# Substitutions in a minibinder against an aspartate/glutamate/uridylate kinase domain

The target is the aspartate/glutamate/uridylate kinase domain-containing protein from Limnofasciculus baicalensis.

Target sequence: MTLVKDVDGLFEEDPKLNPNANFISKISTAELRERNFDTLVFDRILIDLLDQSRLIREFQIVNGRQPERIAAALNGEHVGTIVYSERFKT

Starting binder sequence: SHLLPMLYEPVKIGMGGPYKKMSKDEKKELITEMYNLLKKAYKNDPKALADIDKDYNAMIAEVDN

Structure prediction before any mutation:
């Protein structure tokens, strides 16, 4: 599943406040719950959905201002932040 | 308030082609998963629960159309 946003994905800190903030390419729902992100950019109920859903295992946050990233993500490329449930960690 | 549709529509759009290949039963299952999460989150808000129930029934009926 691809979530189209107006940002590149999640960062360790708000990049508007710290331009050197590290980009997060992949993060688990457990890590998201443990950390209090100031700017999560998606509905927190989706964290619970990933942990309980039979139908959705992960999603990727992509910057829709770069439309080529939407196409790449739909083709399975890693171009944003992947959020996954720990129950599927291998 | 349209809590359930506002949660569901971004997920439907974000799934894209895989959503179109989902059966009616799978679409209902996804809506039901979200419905149960919202009912839990709003368990102490009777107005929100009533709106969530109304939207759930409408969305389930629409899958059959």
């Amino acid at each position: 599943m691809t979530l189209v946003k107006d940002v590149d994905g999640l960062f360790e800190e708000d990049p508007k406040l710290n331009p050197n903030a590290n980009f997060i390419s992949k993060i688990s729902t457990a890590e998201l719950r443990e950390r209090n992100f100031d700017t999560l950019v998606f509905d927190r109920i989706l964290i619970d959905l990933l942990d309980q859903s039979r139908l959705i295992r992960e999603f990727q946050i992509v910057n829709g201002r770069q439309p080529e990233r939407i196409a790449a993500a739909l083709n399975g490329e890693h171009v944003g932040t992947i959020v996954y449930s720990e129950r599927f960690k291998t | 308030s349209h809590l359930l549709p506002m949660l569901y529509e971004p997920v439907k759009i974000g799934m894209g082609g895989p959503y179109k290949k989902m059966s009616k039963d799978e679409k209902k299952e996804l809506i039901t998963e979200m419905y149960n999460l919202l009912k839990k989150a709003y368990k102490n808000d009777p107005k929100a629960l009533a709106d969530i129930d109304k939207d759930y029934n409408a969305m389930i009926a629409e899958v059959d159309n």

All structures and binding outcomes described here are computed predictions, not measurements.

## In and around the target's I45 patch

Trial 1. Binder L38, in helix 3, rests against target I45. What does the substitution L to I at position 38 do?

Result: The design ranks about the same. The isoleucine still meets target I45, as binder A41 now does, so either branching pattern seems to fit. Substitutions are kept only when the design ranks higher, so the starting binder remains the current lead.

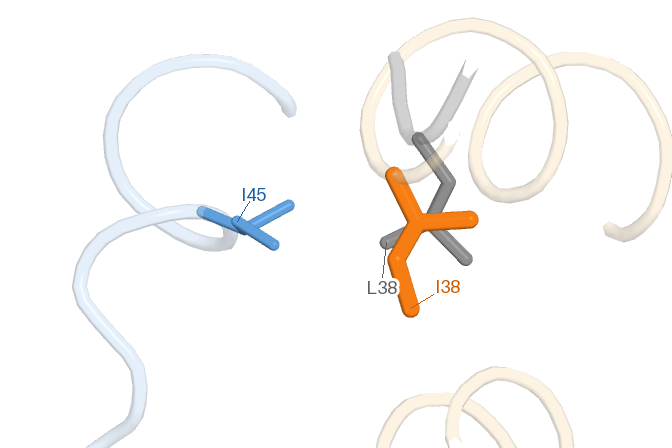
L to I at position 38 beside target I45, with the old side chain gray, the new one orange and the target blue. In every panel, a dashed line is a polar contact in that particular model; the text goes by what most predictions agree on, which may be fewer bonds.

Trial 2. Binder L7, in helix 1, touches target D43, I45 and L46. Binder E29, in helix 3, forms a salt bridge with target R54 and touches L55. How do L to F at position 7 and E to I at position 29 fare together?

Result: Predicted binding is far weaker, and the binder cannot be placed reliably. The bulkier ring, the removal of the salt bridge's negative charge, or both could be responsible.

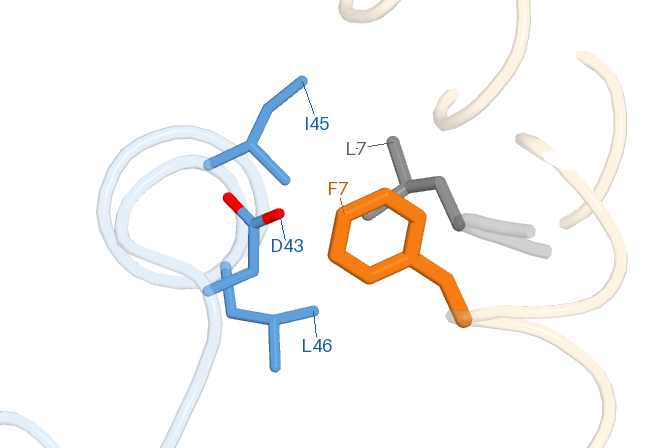
L to F at position 7, with target D43, I45 and L46.

Trial 3. Binder P10, in helix 1, grazes target L3, while binder K20, in helix 2, has no lasting partner. What follows from P to Q at position 10 with K to R at position 20?

Result: The design ranks far higher and becomes the current lead. Q10 brushes target F42, L46 and F59, while R20 lies against target L74 and hydrogen-bonds to N75. Binder L3 and L7 gain target F42, and binder Y42 gains target V41. Contacts with target M1, T2 and D43 disappear. Proline disrupts helical hydrogen bonding, so its removal may let helix 1 settle differently, but this trial cannot separate the two substitutions.

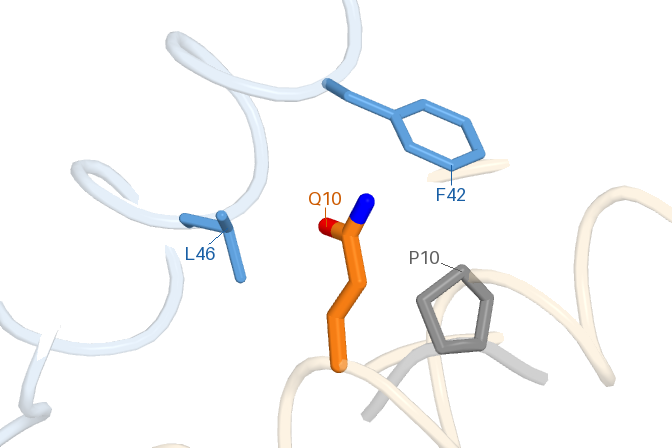
P to Q at position 10, with target F42 and L46.

## Helix 1 and the turn that follows

Trial 4. Binder V11, in helix 1, lightly touches target L46, L49, I56 and F59. Binder G16, in a loop, skims target A73 and L74. What happens with V to W at position 11 and G to F at position 16?

Result: The pair ranks far worse, with no dependable binding arrangement. Either large ring might crowd the interface, or the loop may need glycine's flexibility.

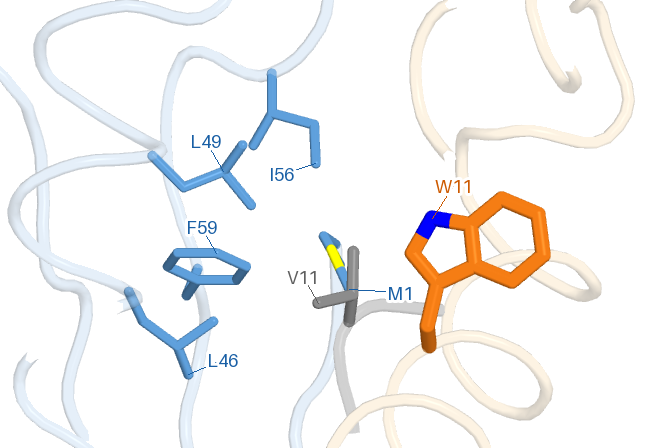
V to W at position 11, with target M1, L46, L49, I56 and F59.

Trial 5. Binder G17, in helix 2, shares a backbone hydrogen bond with target L74. How does F in its place, G to F at position 17, affect the design?

Result: The modelled interaction gets weaker. F17 holds no steady contact, although binder Q10 picks up target L3. Lacking a side chain probably lets glycine bring the two backbones close.

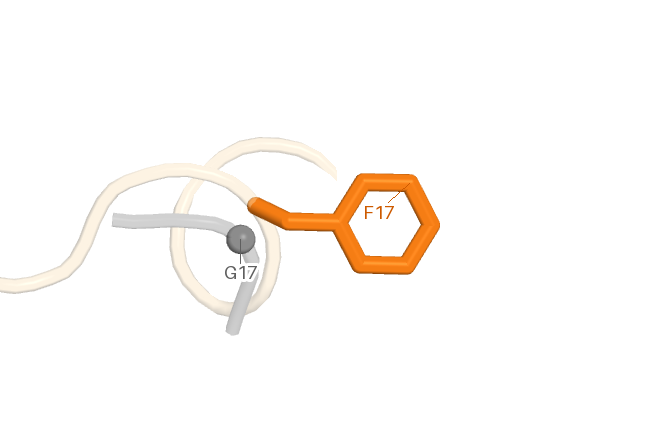
G to F at position 17, with the old binder laid onto the new pose.

Trial 6. In the current lead, binder L7 sits against target F42, I45 and L46. What does L to F at position 7 do alone?

Result: It ranks far lower. The ring keeps target I45 and L46 but loses F42, helix 1 returns to target M1 and T2, and binder M22 leaves target L55. Phenylalanine seems to fit this site poorly, which could explain trial 2 without implicating position 29.

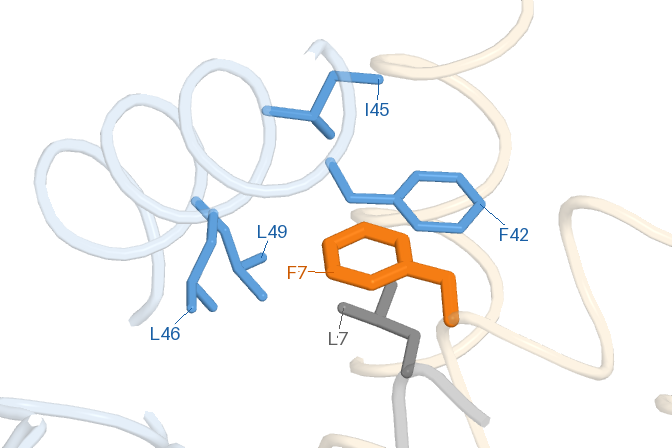
L to F at position 7, with target F42, I45, L46 and L49.

## The contact faces of helices 1 and 3

Trial 7. In helix 3, binder E33 hydrogen-bonds to target S53 and the R54 backbone, and binder L38 touches target I45. What comes of E to Y at position 33 with L to Q at position 38?

Result: Predicted binding is much weaker, and no reliable complex emerges. Disrupted hydrogen bonds and a polar amide facing a hydrophobic surface are both plausible causes.

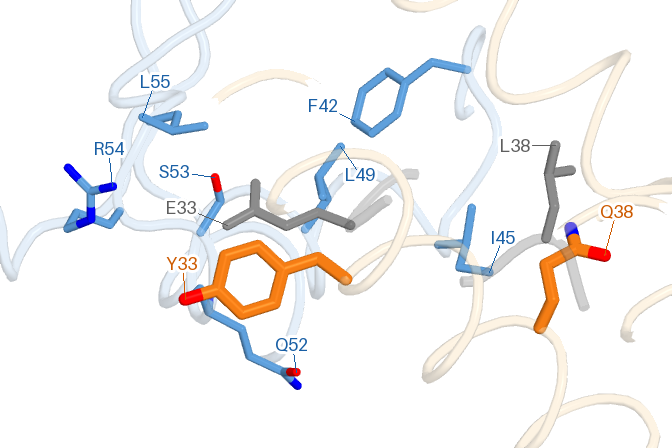
E to Y at position 33 and L to Q at position 38, with target residues including I45, S53 and R54.

Trial 8. Binder M6, in helix 1, only just reaches target F42. Does M to I at position 6 matter?

Result: It is predicted to be harmless. I6 sits more firmly on target F42, but the closer contact brings no clear advantage.

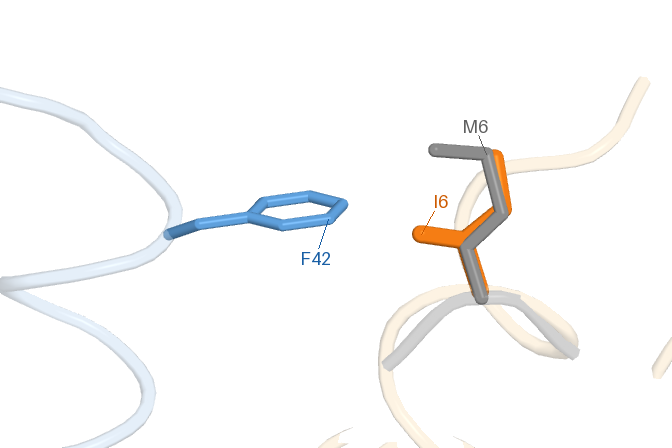
M to I at position 6, with target F42.

Trial 9. Binder M15, at the end of helix 1, leans on target I56. What is the effect of M to D at position 15?

Result: The design ranks lower. D15 has no stable partner and the binder shifts, bringing its P18 onto target L74 and N75 while giving up contacts with target V41 and F42. A short, charged side chain is probably a poor match for hydrophobic I56.

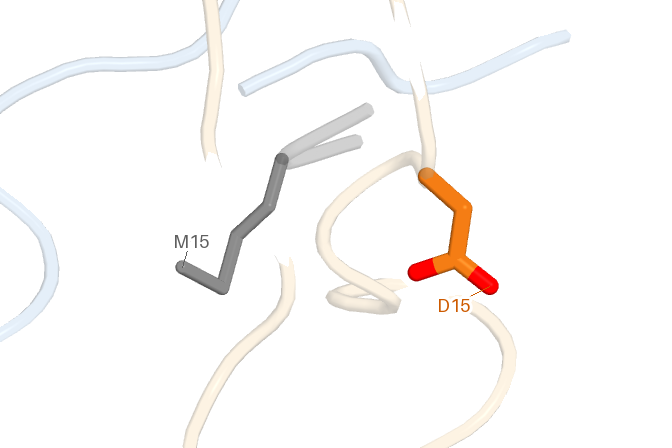
M to D at position 15, with the old binder overlaid on the new pose.

Trial 10. Binder K12, in helix 1, grazes target L74. How does reversing its charge, K to E at position 12, play out?

Result: Predicted binding is weaker. E12 makes no lasting contact, helix 1 trades contacts with target F42 for M1 and T2, and binder M22 loses target L55. Lysine had no salt bridge to the target, so its contacts do not explain the change.

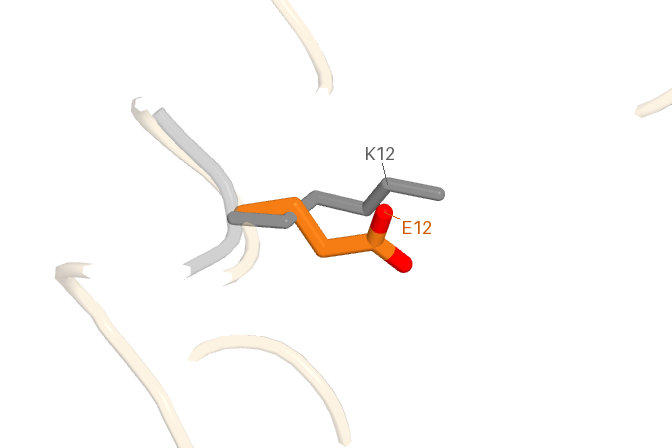
K to E at position 12, with the old binder superimposed on the new pose.

Trial 11. Binder L38 contacts target I45. What happens with the smaller side chain of L to V at position 38?

Result: The design ranks worse. V38 still touches target I45, but binder Y42 and M22 lose target V41 and L55, and helix 1 regains target M1 and T2. Since similarly branched isoleucine was tolerated in the starting design, valine may simply be too short.

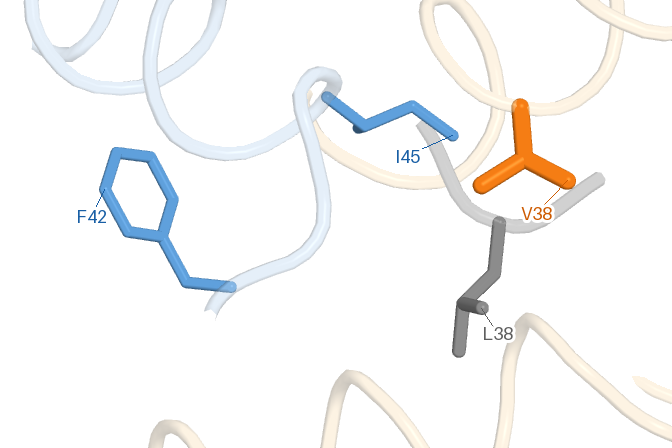
L to V at position 38, with target F42 and I45.

Trial 12. At that same contact with target I45, what about L to M at position 38?

Result: The ranking is essentially unchanged. M38 reaches target F42 as well as I45, while binder L37 loses target I45. The position appears to accept hydrophobic side chains of roughly leucine's size.

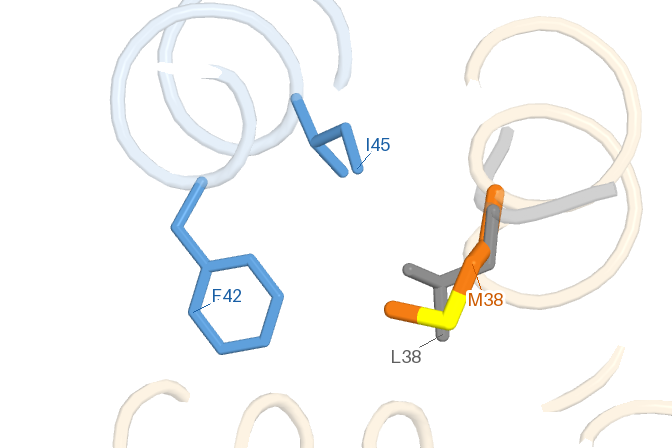
L to M at position 38, with target F42 and I45.

Trial 13. Binder Y42, in helix 3, lies against target V41. What does removing its hydroxyl, Y to F at position 42, change?

Result: Predicted binding holds level. The ring still meets target V41, suggesting that the hydroxyl adds little.

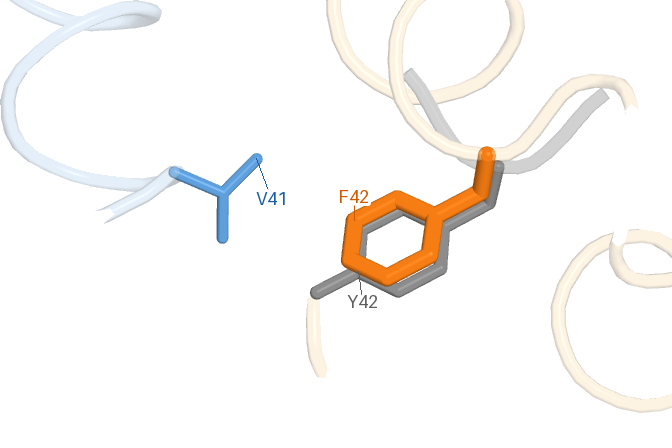
Y to F at position 42, with target V41.

## Target L74, L49 and the L55 to I61 stretch

Trial 14. Binder R20 touches target L74 and hydrogen-bonds to N75. How does the reversal R to K at position 20 fare?

Result: It ranks about the same. K20 keeps the bond to target N75 but no longer rests on L74. This variant differs from the start only by Q10, which points to position 10 as the source of the gain in trial 3. The current lead retains R20.

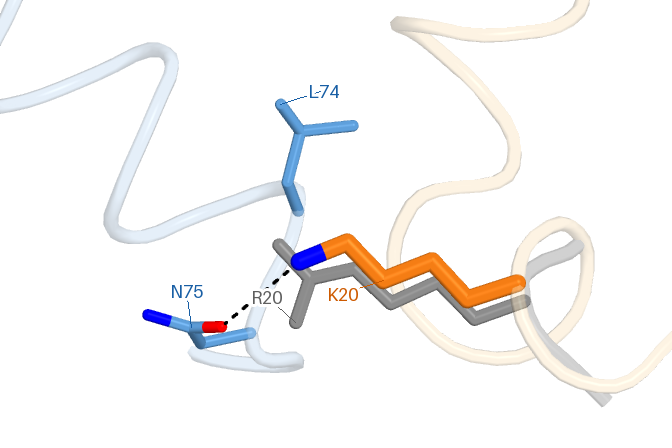
R to K at position 20, with target L74 and N75.

Trial 15. Binder G16 skims target A73 and L74. What follows from G to V at position 16?

Result: The substitution is predicted to be harmful. V16 finds no steady partner, contacts with target F42 and L55 are lost, and helix 1 again meets target M1 and T2. The loop may need a backbone shape that valine adopts poorly.

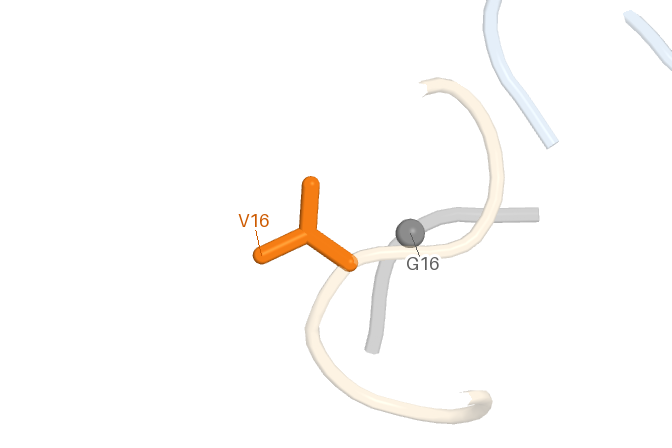
G to V at position 16, with the old binder laid over the new pose.

Trial 16. Binder Q10 brushes target F42, L46 and F59, and binder L37, in helix 3, contacts target I45, D48 and L49. What do Q to E at position 10 and L to F at position 37 do together?

Result: The modelled interaction gets weaker. E10 grazes only target F59, and F37 exchanges target I45 for Q52. Either a charge near hydrophobic residues or an ill-fitting ring could be the cause.

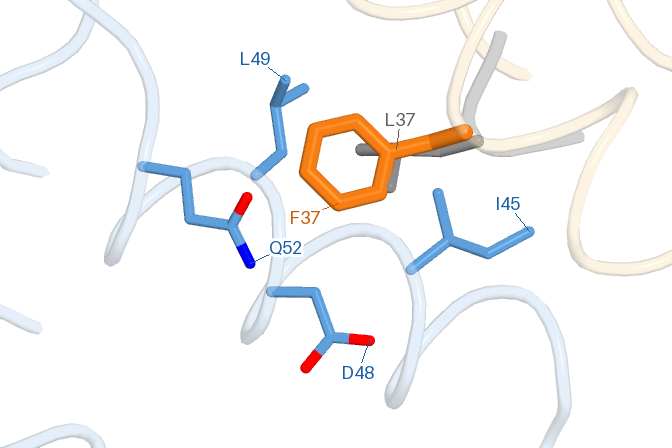
L to F at position 37, with target I45, D48, L49 and Q52.

Trial 17. Binder G14, in helix 1, shares a backbone hydrogen bond with Q60 in a target strand. What is the effect of G to Y at position 14?

Result: Predicted binding is stronger, and this design becomes the current lead. Y14 keeps the backbone bond and nestles against target L46, F59, Q60 and I61, while binder V11 and M15 settle onto target F59. The ring probably covers a largely hydrophobic surface that glycine left open.

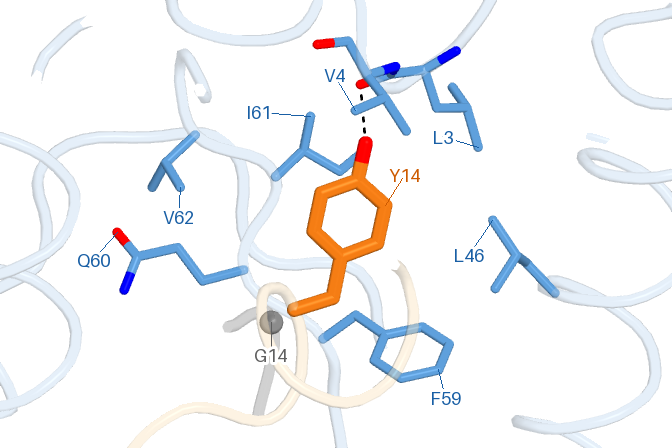
G to Y at position 14, with target residues including L46, F59, Q60 and I61.

Trial 18. Binder M22, in a loop, rests on target L55. How does the design respond to M to K at position 22?

Result: It ranks far lower. K22 has no lasting contact, binder M6 and L7 lose target F42, and binder V11 loses target F59. The hydrophobic contact with target L55 may help position the whole binder.

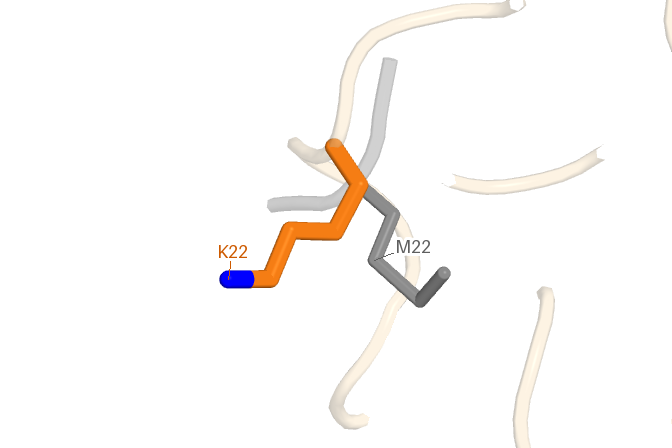
M to K at position 22, with the old binder overlaid on the new pose.

## The whole interface

The best design comes from trial 17 and ranks far above the start, with a confidently predicted interface. It carries P to Q at position 10, G to Y at position 14 and K to R at position 20.

Final binder sequence: SHLLPMLYEQVKIYMGGPYRKMSKDEKKELITEMYNLLKKAYKNDPKALADIDKDYNAMIAEVDN

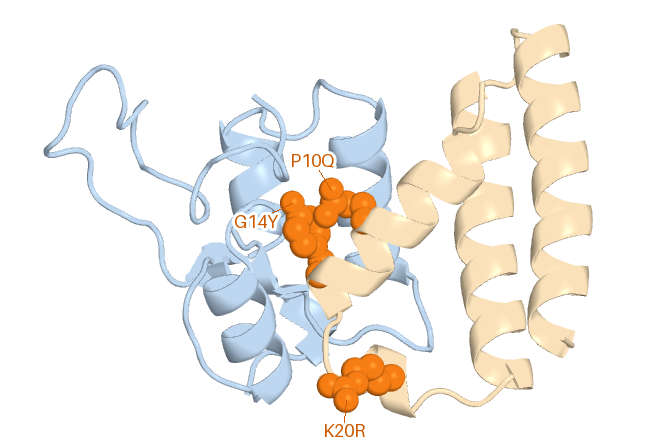
The final complex, with the target pale blue, the binder pale orange and the side chains that differ from the start as orange spheres.

The predictions favor a helix 1 that covers target F42, L46, I56 and F59, with leucine at binder position 7, glutamine rather than proline at 10, tyrosine at 14 and methionine at 15. Several lower-ranking variants bring this helix against target M1 and T2.

On helix 3, they favor a medium-sized hydrophobic residue at position 38 against target I45, and accept Y or F at 42 against target V41. Binder E29 and E33 supply polar contacts to target R54 and S53, and binder L37 covers target L49, though none of the three was changed alone. Positions 6 and 20 tolerate the conservative substitutions tried.

The predictions disfavor charged replacements for binder M15 and M22, which face target I56 and L55. They also argue against phenylalanine at position 7, glutamate at 12, valine at 38, and bulky replacements for the glycines at 16 and 17 beside target L74.